# Shaping an antibody interface against a bacterial glutaredoxin

The target is a bacterial protein of the glutaredoxin family. The site is a mostly helical surface with aromatic and acidic side chains, bordered by a strand and loops. The binder is an antibody Fv.

Target sequence: MNIAIYKKTGCPWAAAVAAFLKAQDIPFEERDMTQNPDFKREVEEKSGQSKSPTLIIDGEVLPNASVEQVFEVLQKKK

Starting heavy and light chains: VH: EVQLVESGGGLVQPGGSLRLSCVASGFTSDNNEMNWVRQAPGKGLEWLSYISNSGSLIYYADSVKGRFTISRDNAKNSMYLQMNSLRAEDTAVYYCVRRDYKKIGGGYDKVEISWGQGTLVTVSS VL: DIVMTQSPLSLPVTPGEPASISCRSSQSLDVAFLTFLDWYLQKPGQSPQLLIYLGSRRASGVPDRFSGSGSGTDFTLKISRVEAEDVGVYYCMQRFSIHTFGQGTRLEIK

Predicted complex (target, then binder):
């Protein structure tokens, strides 16, 4: 399972999702768009927007994802 | 605020087919999930099907699996339910249900849940 | 499937009095301090509307006389003082694994 979090530096919503995934021992990559504009272009190409956070979970794109949505999507992908 | 309008309900004989539609309007989000839920006359709520934001994840209740097909068209803000091999026990009001994931100031999340007014499906000889 | 059981199924209440509705799940609905349990109200002739999500969070526009509590497998919806507009059928719903509704609790004014 491939999970990427596109975020702006210091985004509290992104931090909440990252903390949840860490607590569940689920691997993920963080892609800070503030520090690397290539990540901003990547998420814009894939989804037409660059909101923080945007999660991509095995190709499912979740702009402004919340912890509860991330859990529910992961449950469905089992 | 999000508004949902279902259409396509009606009277059909057992073994027949119907296609339901649901159109979303108003302040929709670009991250939403959609569901079909039904309610038989005088009975409780029964979840039927789920479709993810992109349409890549789809699930059905056992009661309709193999007979019903959910789909969506994000360009039209629409969701559909193709119902085949209908049975008398499928008689119900069918609701479109949408969950919009939004952010509000101060780092808080908001989930907006919207229900349509329902469309009646009657399966009778 | 997770089975959701509500009690009571019928709840007559005098206006101004408190009401309490119980919901029990066949397995825990908790993960990482989140409780995947929602409460809905279906008023007569209307579609259901969300009251409480994630166990205890009030939906937008819901009066503070409504509160949700509980964790694990046991959940409670409380109305501190019932008003005439609160009449309808109350459903709990789990969204820990897909979605399952309880059978409903009809609240009536006596």
């Amino acid at each position: 399972m491939n999970i990427a979090i596109y975020k702006k530096t210091g985004c509290p919503w992104a931090a909440a999702v990252a903390a949840f995934l860490k607590a569940q021992d689920i691997p993920f990559e963080e892609r800070d768009m503030t520090q690397n504009p290539d990540f901003k272009r990547e998420v814009e190409e894939k989804s037409g927007q660059s909101k923080s956070p945007t999660l991509i979970i095995d190709g499912e794109v979740l702009p402004n994802a919340s912890v509860e949505q991330v859990f529910e999507v992961l449950q469905k992908k089992k | 605020e999000v508004q949902l309008v279902e259409s396509g309900g009606g009277l059909v004989q057992p073994g027949g087919s119907l296609r339901l539609s649901c159109v979303a309007s108003g302040f929709t989000s670009d991250n939403n999930e959609m569901n079909w839920v039904r309610q038989a006359p005088g009975k409780g709520l029964e979840w039927l099907s789920y479709i993810s934001n992109s349409g890549s994840l789809i699930y059905y209740a056992d009661s309709v699996k193999g007979r019903f097909t959910i789909s969506r068209d994000n360009a039209k803000n629409s969701m559909y339910l193709q119902m085949n091999s209908l049975r008398a026990e499928d008689t119900a009001v069918y609701y479109c249900v949408r969950r919009d994931y939004k952010k509000i100031g101060g780092g808080y999340d908001k989930v907006e849940i919207s229900w349509g007014q329902g469309t009646l499906v009657t399966v009778s000889s | 499937d997770i089975v959701m059981t509500q009690s009571p199924l019928s709840l007559p209440v005098t206006p101004g009095e408190p009401a309490s509705i119980s919901c029990r799940s066949s397995q825990s609905l908790d993960v990482a301090f989140l409780t995947f349990l929602d409460w809905y109200l279906q008023k007569p002739g209307q579609s259901p509307q969300l009251l409480i999500y994630l166990g205890s969070r009030r939906a937008s526009g819901v009066p503070d006389r409504f509160s949700g509590s509980g964790s694990g497998t046991d959940f409670t919806l409380k109305i501190s003082r019932v008003e005439a507009e609160d009449v309808g059928v109350y459903y709990c719903m789990q969204r820990f694994s897909i979605h399952t509704f309880g059978q409903g609790t009809r609240l009536e004014i006596k």

The structures and binding effects described here, however plausible, are only computed predictions. Numbering is sequential along each chain. Binder residues are labelled heavy or light, and all others belong to the target. Each design is built on and compared with the best so far, called the reference.

## The strand edge and the interface rim

The first design is heavy p.Ser52His + p.Gly55His. The serine hydrogen-bonds to Glu60, which the glycine only grazes. Following these mutations, the complex shows essentially unchanged predicted binding. Heavy His52 rests against Leu62 and Pro63, perhaps offsetting the lost bond, while heavy His55 finds no lasting partner. The start remains the reference.

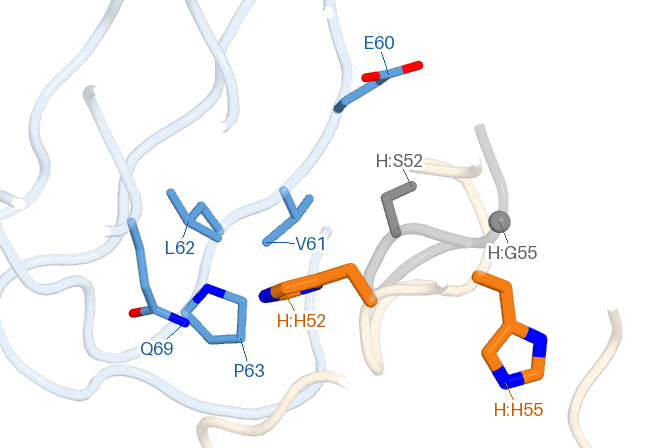
Heavy p.Ser52His + p.Gly55His near Glu60, Leu62 and Pro63, with old side chains gray, new ones orange and target residues blue. Throughout, dashed lines are the polar contacts of just the one model drawn; the text counts only contacts that most of the models share.

Heavy p.Asp30Ser + p.Ile104Thr replaces an aspartate that salt-bridges Lys51 and touches Pro63, and an isoleucine that brushes Trp13. Once both are introduced, the modelled interaction weakens. No reliable pose emerges, so contacts cannot explain the loss.

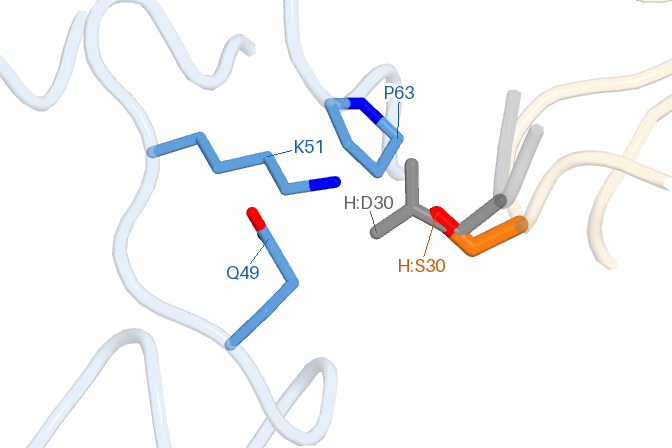
Heavy p.Asp30Ser with Gln49, Lys51 and Pro63.

Heavy p.Gly107Ala alters a glycine whose backbone hydrogen-bonds to Trp13. The binder with this mutation roughly matches the reference in predicted binding. The alanine makes no steady contact, suggesting that the bond is dispensable.

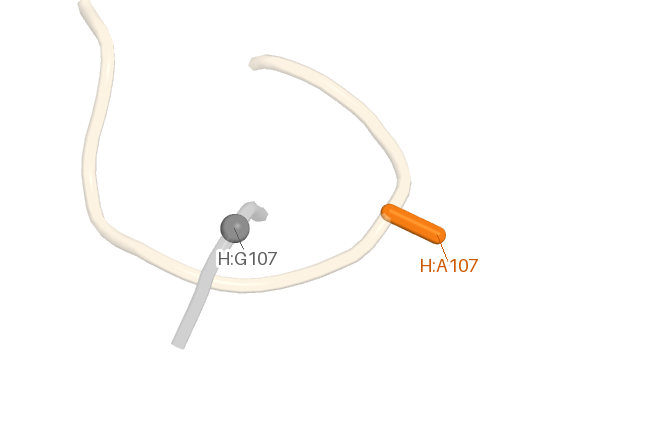
Heavy p.Gly107Ala, with the old binder laid onto the new pose and no target residue near enough to draw.

In heavy p.Ser54Gly + light p.Leu34Tyr, the original serine hydrogen-bonds to Glu60 and the leucine lies against Val67 and Glu68. In the prediction, this variant seems to bind about as strongly as the reference. The glycine gives up those bonds, and the tyrosine covers Phe20 and Val67, possibly an even trade.

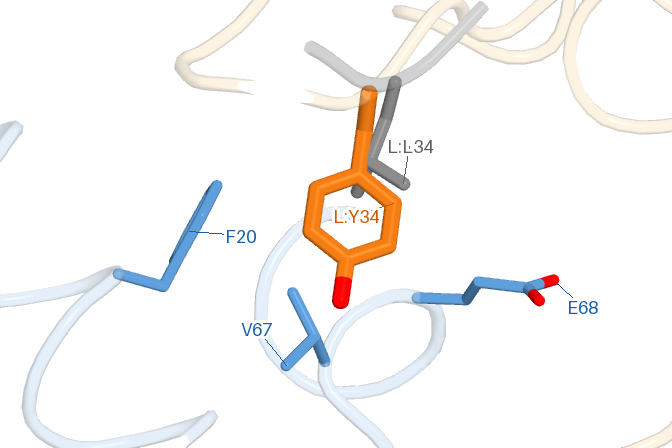
Light p.Leu34Tyr with Phe20, Val67 and Glu68.

Let's talk about heavy p.Asn31Asp + p.Ile104Leu. The asparagine sits against Leu62 and Pro63 and hydrogen-bonds to Gln69 and the Pro63 backbone, while the isoleucine skims Trp13. The pair hurts predicted binding and leaves the pose uncertain. Aspartate lacks asparagine's donor amide, which may matter, although heavy Ile104 has now changed in two weaker designs.

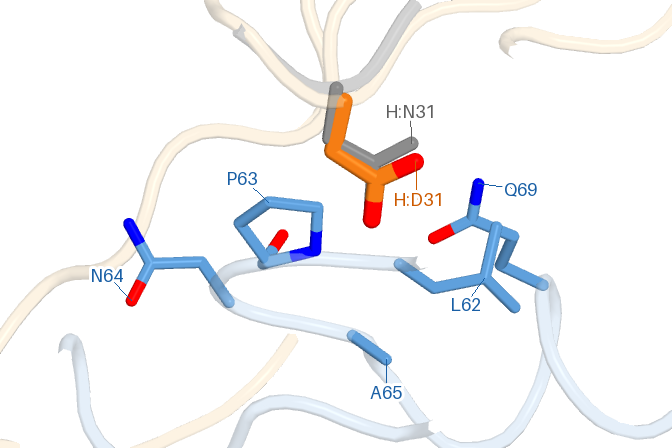
Heavy p.Asn31Asp laid onto the earlier pose, near Pro63, Asn64 and Gln69.

Heavy p.Asn31His changes that same asparagine alone. Following this mutation, the complex shows impaired binding in the prediction, again without a dependable pose. A small, neutral amide may suit this stretch of target backbone better than either a ring or an acid.

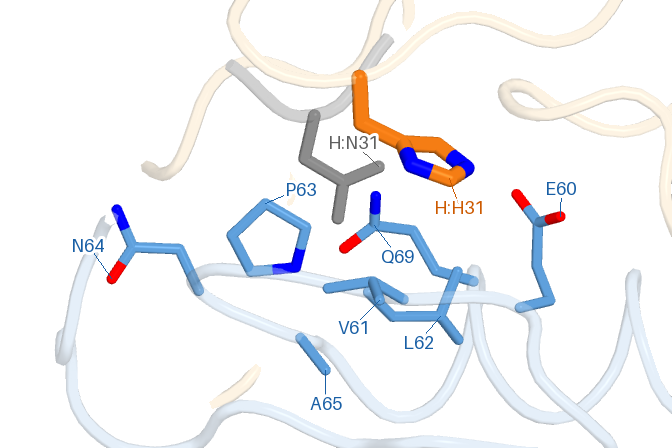
Heavy p.Asn31His with Leu62, Pro63, Asn64 and Gln69.

## The acidic helix face and its surroundings

Heavy p.Glu33Trp + p.Tyr108Lys replaces a glutamate close to the like-charged Glu72 and a tyrosine in marginal contact with Trp13. Once these are introduced, the predicted interaction strengthens greatly, and this design becomes the reference. Heavy Trp33 spreads over Gln69, Glu72 and Val73, and the heavy Lys108 backbone hydrogen-bonds to Trp13. Exchanging charge repulsion for broad packing probably explains much of the gain, though neither mutation is tested alone.

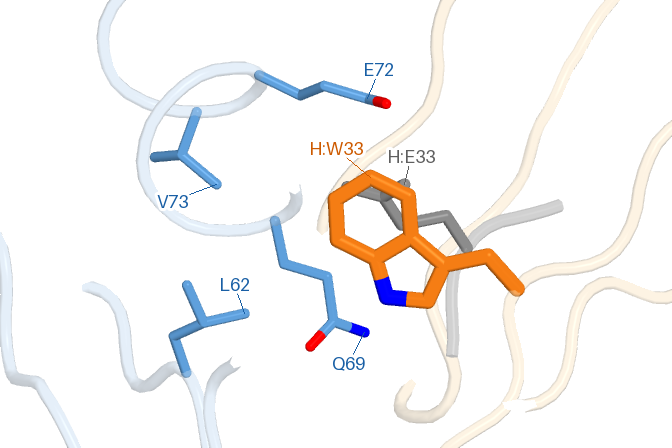
Heavy p.Glu33Trp with Leu62, Gln69, Glu72 and Val73.

Heavy p.Tyr101Gln + p.Gly105His changes a ring resting on Glu68 and Gln69 and a glycine at the edge of Trp13. This binder is predicted to underperform the reference. The glutamine hydrogen-bonds to Ser66 and Glu68, the histidine makes no stable contact, and heavy Arg99 and light Arg95 lose their salt bridges to Glu68. The new bonds may not repay the loss of the ring and charge pairs.

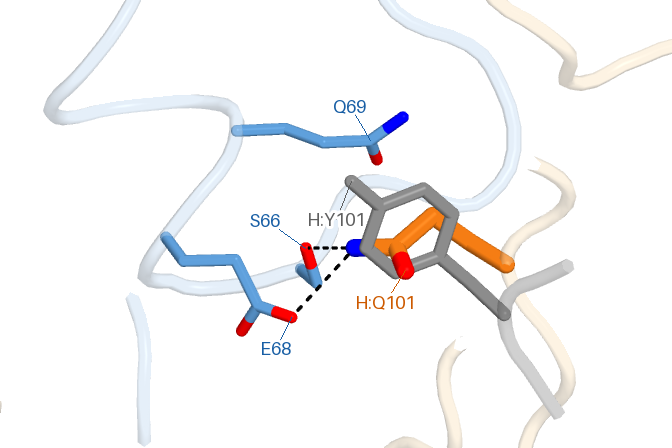
Heavy p.Tyr101Gln with Ser66, Glu68 and Gln69.

In light p.Val31Leu + p.Ile98Thr, the original valine contacts Phe20 and Phe71, and the isoleucine hardly reaches Lys76. The variant's computed binding seems about as strong as the reference's. The leucine keeps Phe71 and trades Phe20 for Gln75, while the threonine stays peripheral, so packing appears merely redistributed.

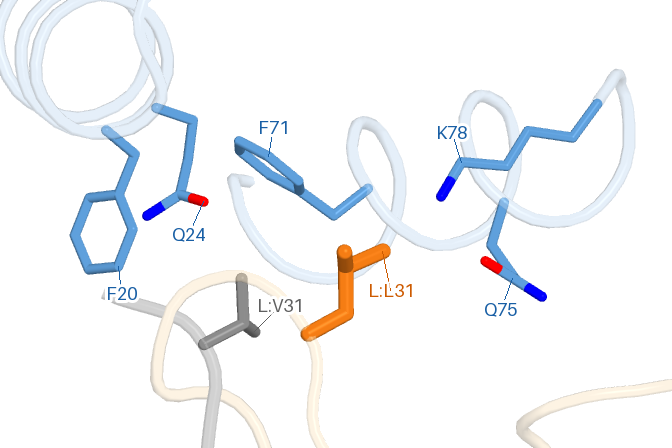
Light p.Val31Leu with Phe20, Phe71 and Gln75.

Consider heavy p.Gly106Val + light p.Arg95Ile. The glycine grazes Pro12, and the arginine salt-bridges Glu68 and Glu72. The pair hurts predicted binding. The valine meets Pro12 and Trp13, but the isoleucine scarcely reaches the target, and the pose shifts, taking heavy Trp33 off Gln69 and Glu72. Losing a positive charge between two acids is the likely cost.

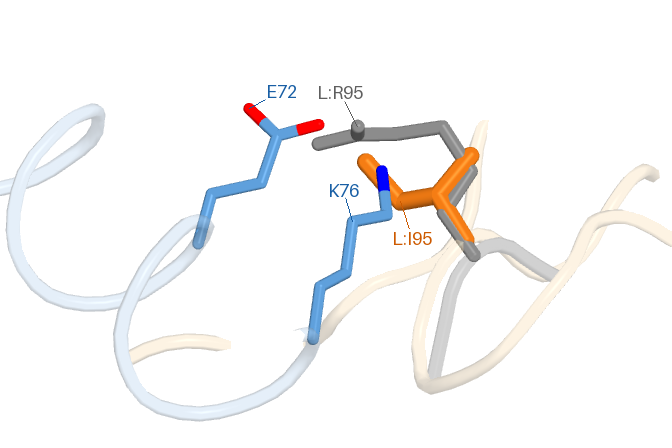
Light p.Arg95Ile near Glu72 and Lys76, with the old binder laid onto the new pose.

Heavy p.Tyr50Phe + p.Gly107Asp alters two glancing contacts: the tyrosine's with Glu72 and Lys76, and the glycine's with Pro12, Trp13 and Ala16. Following these mutations, modelled binding is impaired. The phenylalanine leans on Lys76, the aspartate only brushes Trp13, and heavy Lys103 loses its bonds to the Asn64 and Ala65 backbone. Since alanine is tolerated at heavy 107 in the starting design, the added charge may disturb this loop, but the missing tyrosine hydroxyl could also contribute.

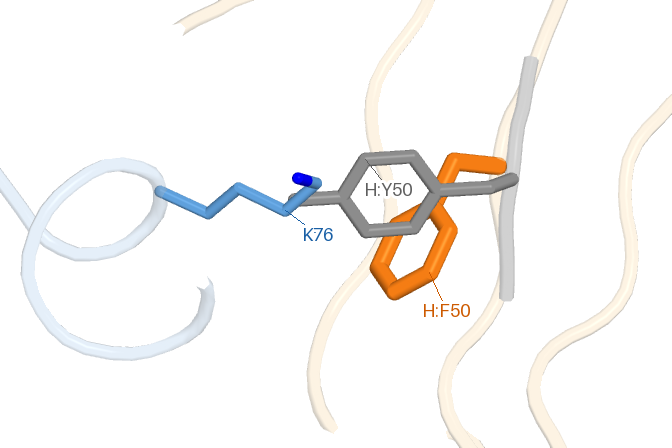
Heavy p.Tyr50Phe near Lys76, with the old binder laid onto the new pose.

Heavy p.Asp30Pro + p.Tyr59Phe changes the aspartate paired with Lys51 and a tyrosine lying against Lys76. Once they are introduced, the predicted interaction persists largely unaltered. The phenylalanine keeps Lys76, while the proline has no steady partner. The Lys51 salt bridge thus looks optional, which cautions against blaming its loss for the earlier result with heavy Ser30.

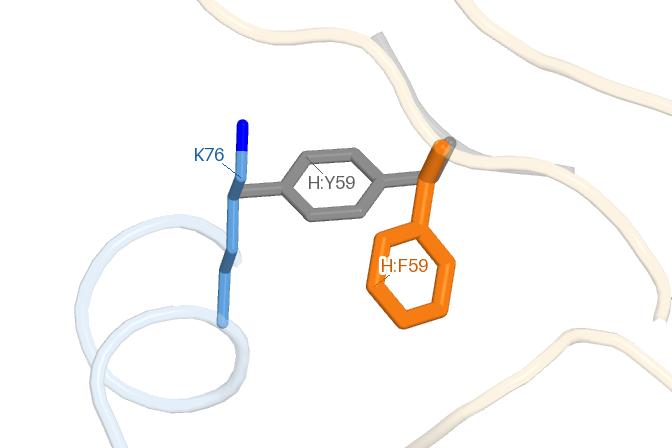
Heavy p.Tyr59Phe with Lys76.

Heavy p.Trp33Lys + light p.Phe33Trp replaces the tryptophan covering Gln69, Glu72 and Val73 and a phenylalanine just touching Phe20. This binder is predicted to fall far below the reference. Heavy Lys33 salt-bridges Glu72, and light Trp33 contacts Ala19 and Phe20. The likeliest reading is that heavy 33 needs a broad packing surface, which complementary charge cannot replace.

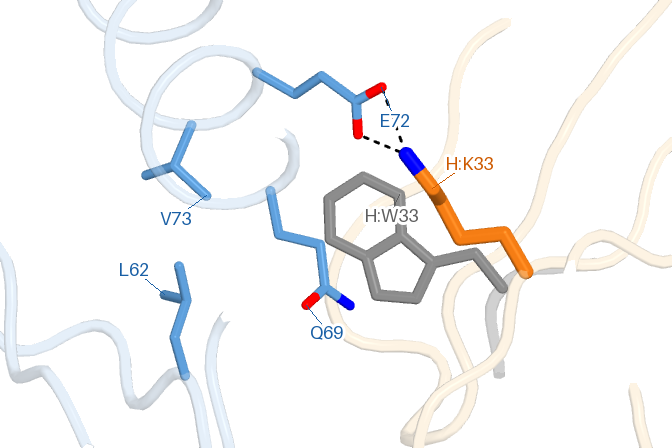
Heavy p.Trp33Lys with Gln69, Glu72 and Val73.

In heavy p.Lys103Thr + p.Asp109Ser, the original lysine lies along Trp13 and Asn64 and bonds to the Asn64 and Ala65 backbone, while the aspartate touches Ser66. As modelled, the variant seems to bind far less strongly than the reference. The threonine keeps only the Asn64 bond, the serine's backbone bonds to Glu68, and the pose moves heavy Trp33 off Gln69 and Glu72. Threonine is probably too short to span lysine's contacts, though either mutation could be responsible.

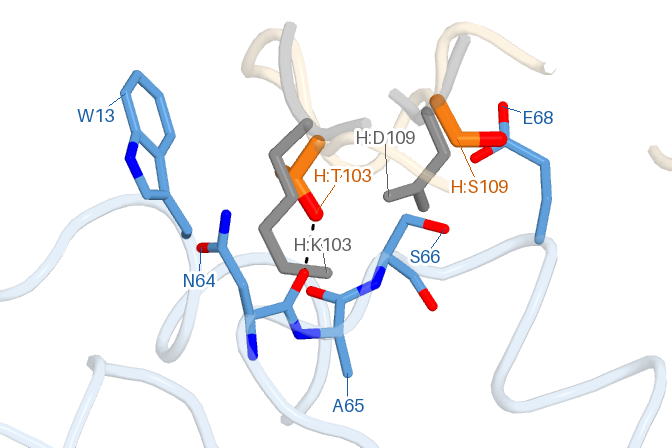
Heavy p.Lys103Thr + p.Asp109Ser near Trp13, Asn64, Ser66 and Glu68, with the old binder laid onto the new pose.

## The light chain and the aromatic patch

Let's turn to light p.Leu34Asn + p.Phe36Lys. The leucine rests on Val67, and the phenylalanine on Glu68 and Phe71. The pair severely hurts predicted binding. The asparagine loses steady contact, the lysine still meets Phe71, and light Arg95 loses its bridge to Glu72. Polar side chains probably cover this hydrophobic surface poorly.

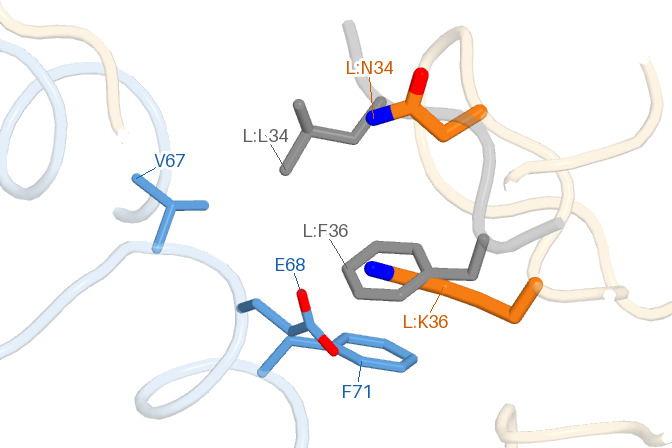
Light p.Leu34Asn + p.Phe36Lys with Val67, Glu68 and Phe71.

Light p.Phe36Val changes only the ring against Glu68 and Phe71. Following this mutation, the complex shows improved predicted binding, and the design becomes the reference. The valine retains Phe71, light Leu34 gains Phe20, and light His99 hydrogen-bonds to Glu72. A smaller side chain that stays nonpolar may let its neighbours settle closer.

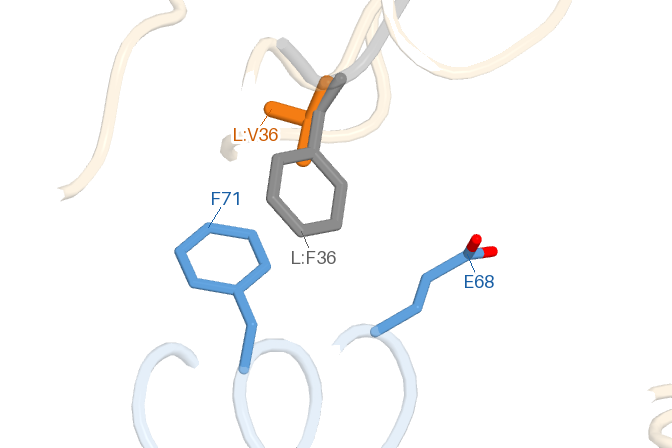
Light p.Phe36Val with Glu68 and Phe71.

Light p.Ala32Val + p.Leu54Glu replaces an alanine on Phe20 and a leucine that skims Glu68. Once both are introduced, the computed interaction strengthens, and both are kept. The valine extends across Phe20, Ala23 and Gln24, whereas the glutamate sits near the like-charged Glu68. The added packing plausibly outweighs that repulsion, but the two effects are not separated.

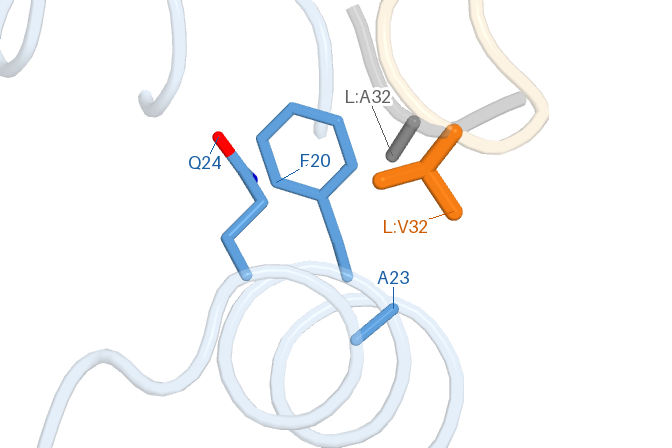
Light p.Ala32Val with Phe20, Ala23 and Gln24.

## The whole interface

The best design overall carries heavy p.Glu33Trp + p.Tyr108Lys and light p.Ala32Val + p.Phe36Val + p.Leu54Glu. It is predicted to bind far better than the start, with a confidently modelled interface.

Final sequences: VH: EVQLVESGGGLVQPGGSLRLSCVASGFTSDNNWMNWVRQAPGKGLEWLSYISNSGSLIYYADSVKGRFTISRDNAKNSMYLQMNSLRAEDTAVYYCVRRDYKKIGGGKDKVEISWGQGTLVTVSS VL: DIVMTQSPLSLPVTPGEPASISCRSSQSLDVVFLTVLDWYLQKPGQSPQLLIYEGSRRASGVPDRFSGSGSGTDFTLKISRVEAEDVGVYYCMQRFSIHTFGQGTRLEIK

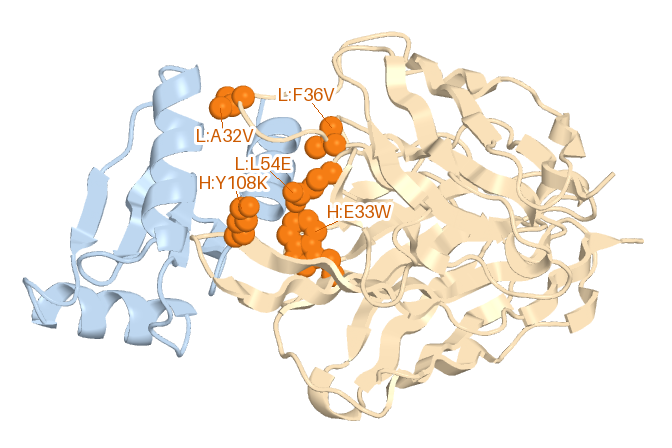
The final complex, with the target pale blue, the binder pale orange and side chains that differ from the start as orange spheres.

On the acidic helix face, the predictions favor aromatic packing from heavy Trp33 and heavy Tyr101, with light Arg95 pairing with Glu68 and Glu72, and heavy Arg99 with Glu68. Along the loop around Asn64, they favor the neutral amide of heavy Asn31 and the long reach of heavy Lys103. Over Phe20 and Phe71, they favor aliphatic side chains at light 31, 32, 34 and 36, although tyrosine appears tolerated at light 34. Individual contacts with Lys51 and Glu60 look negotiable.

The predictions argue against either charge at heavy 33, polar replacements at light 34 and 36, and shortening heavy Lys103 or light Arg95. Most of these lessons come from paired mutations, so the preferences for heavy Asn31 and light Val36 have the most direct support.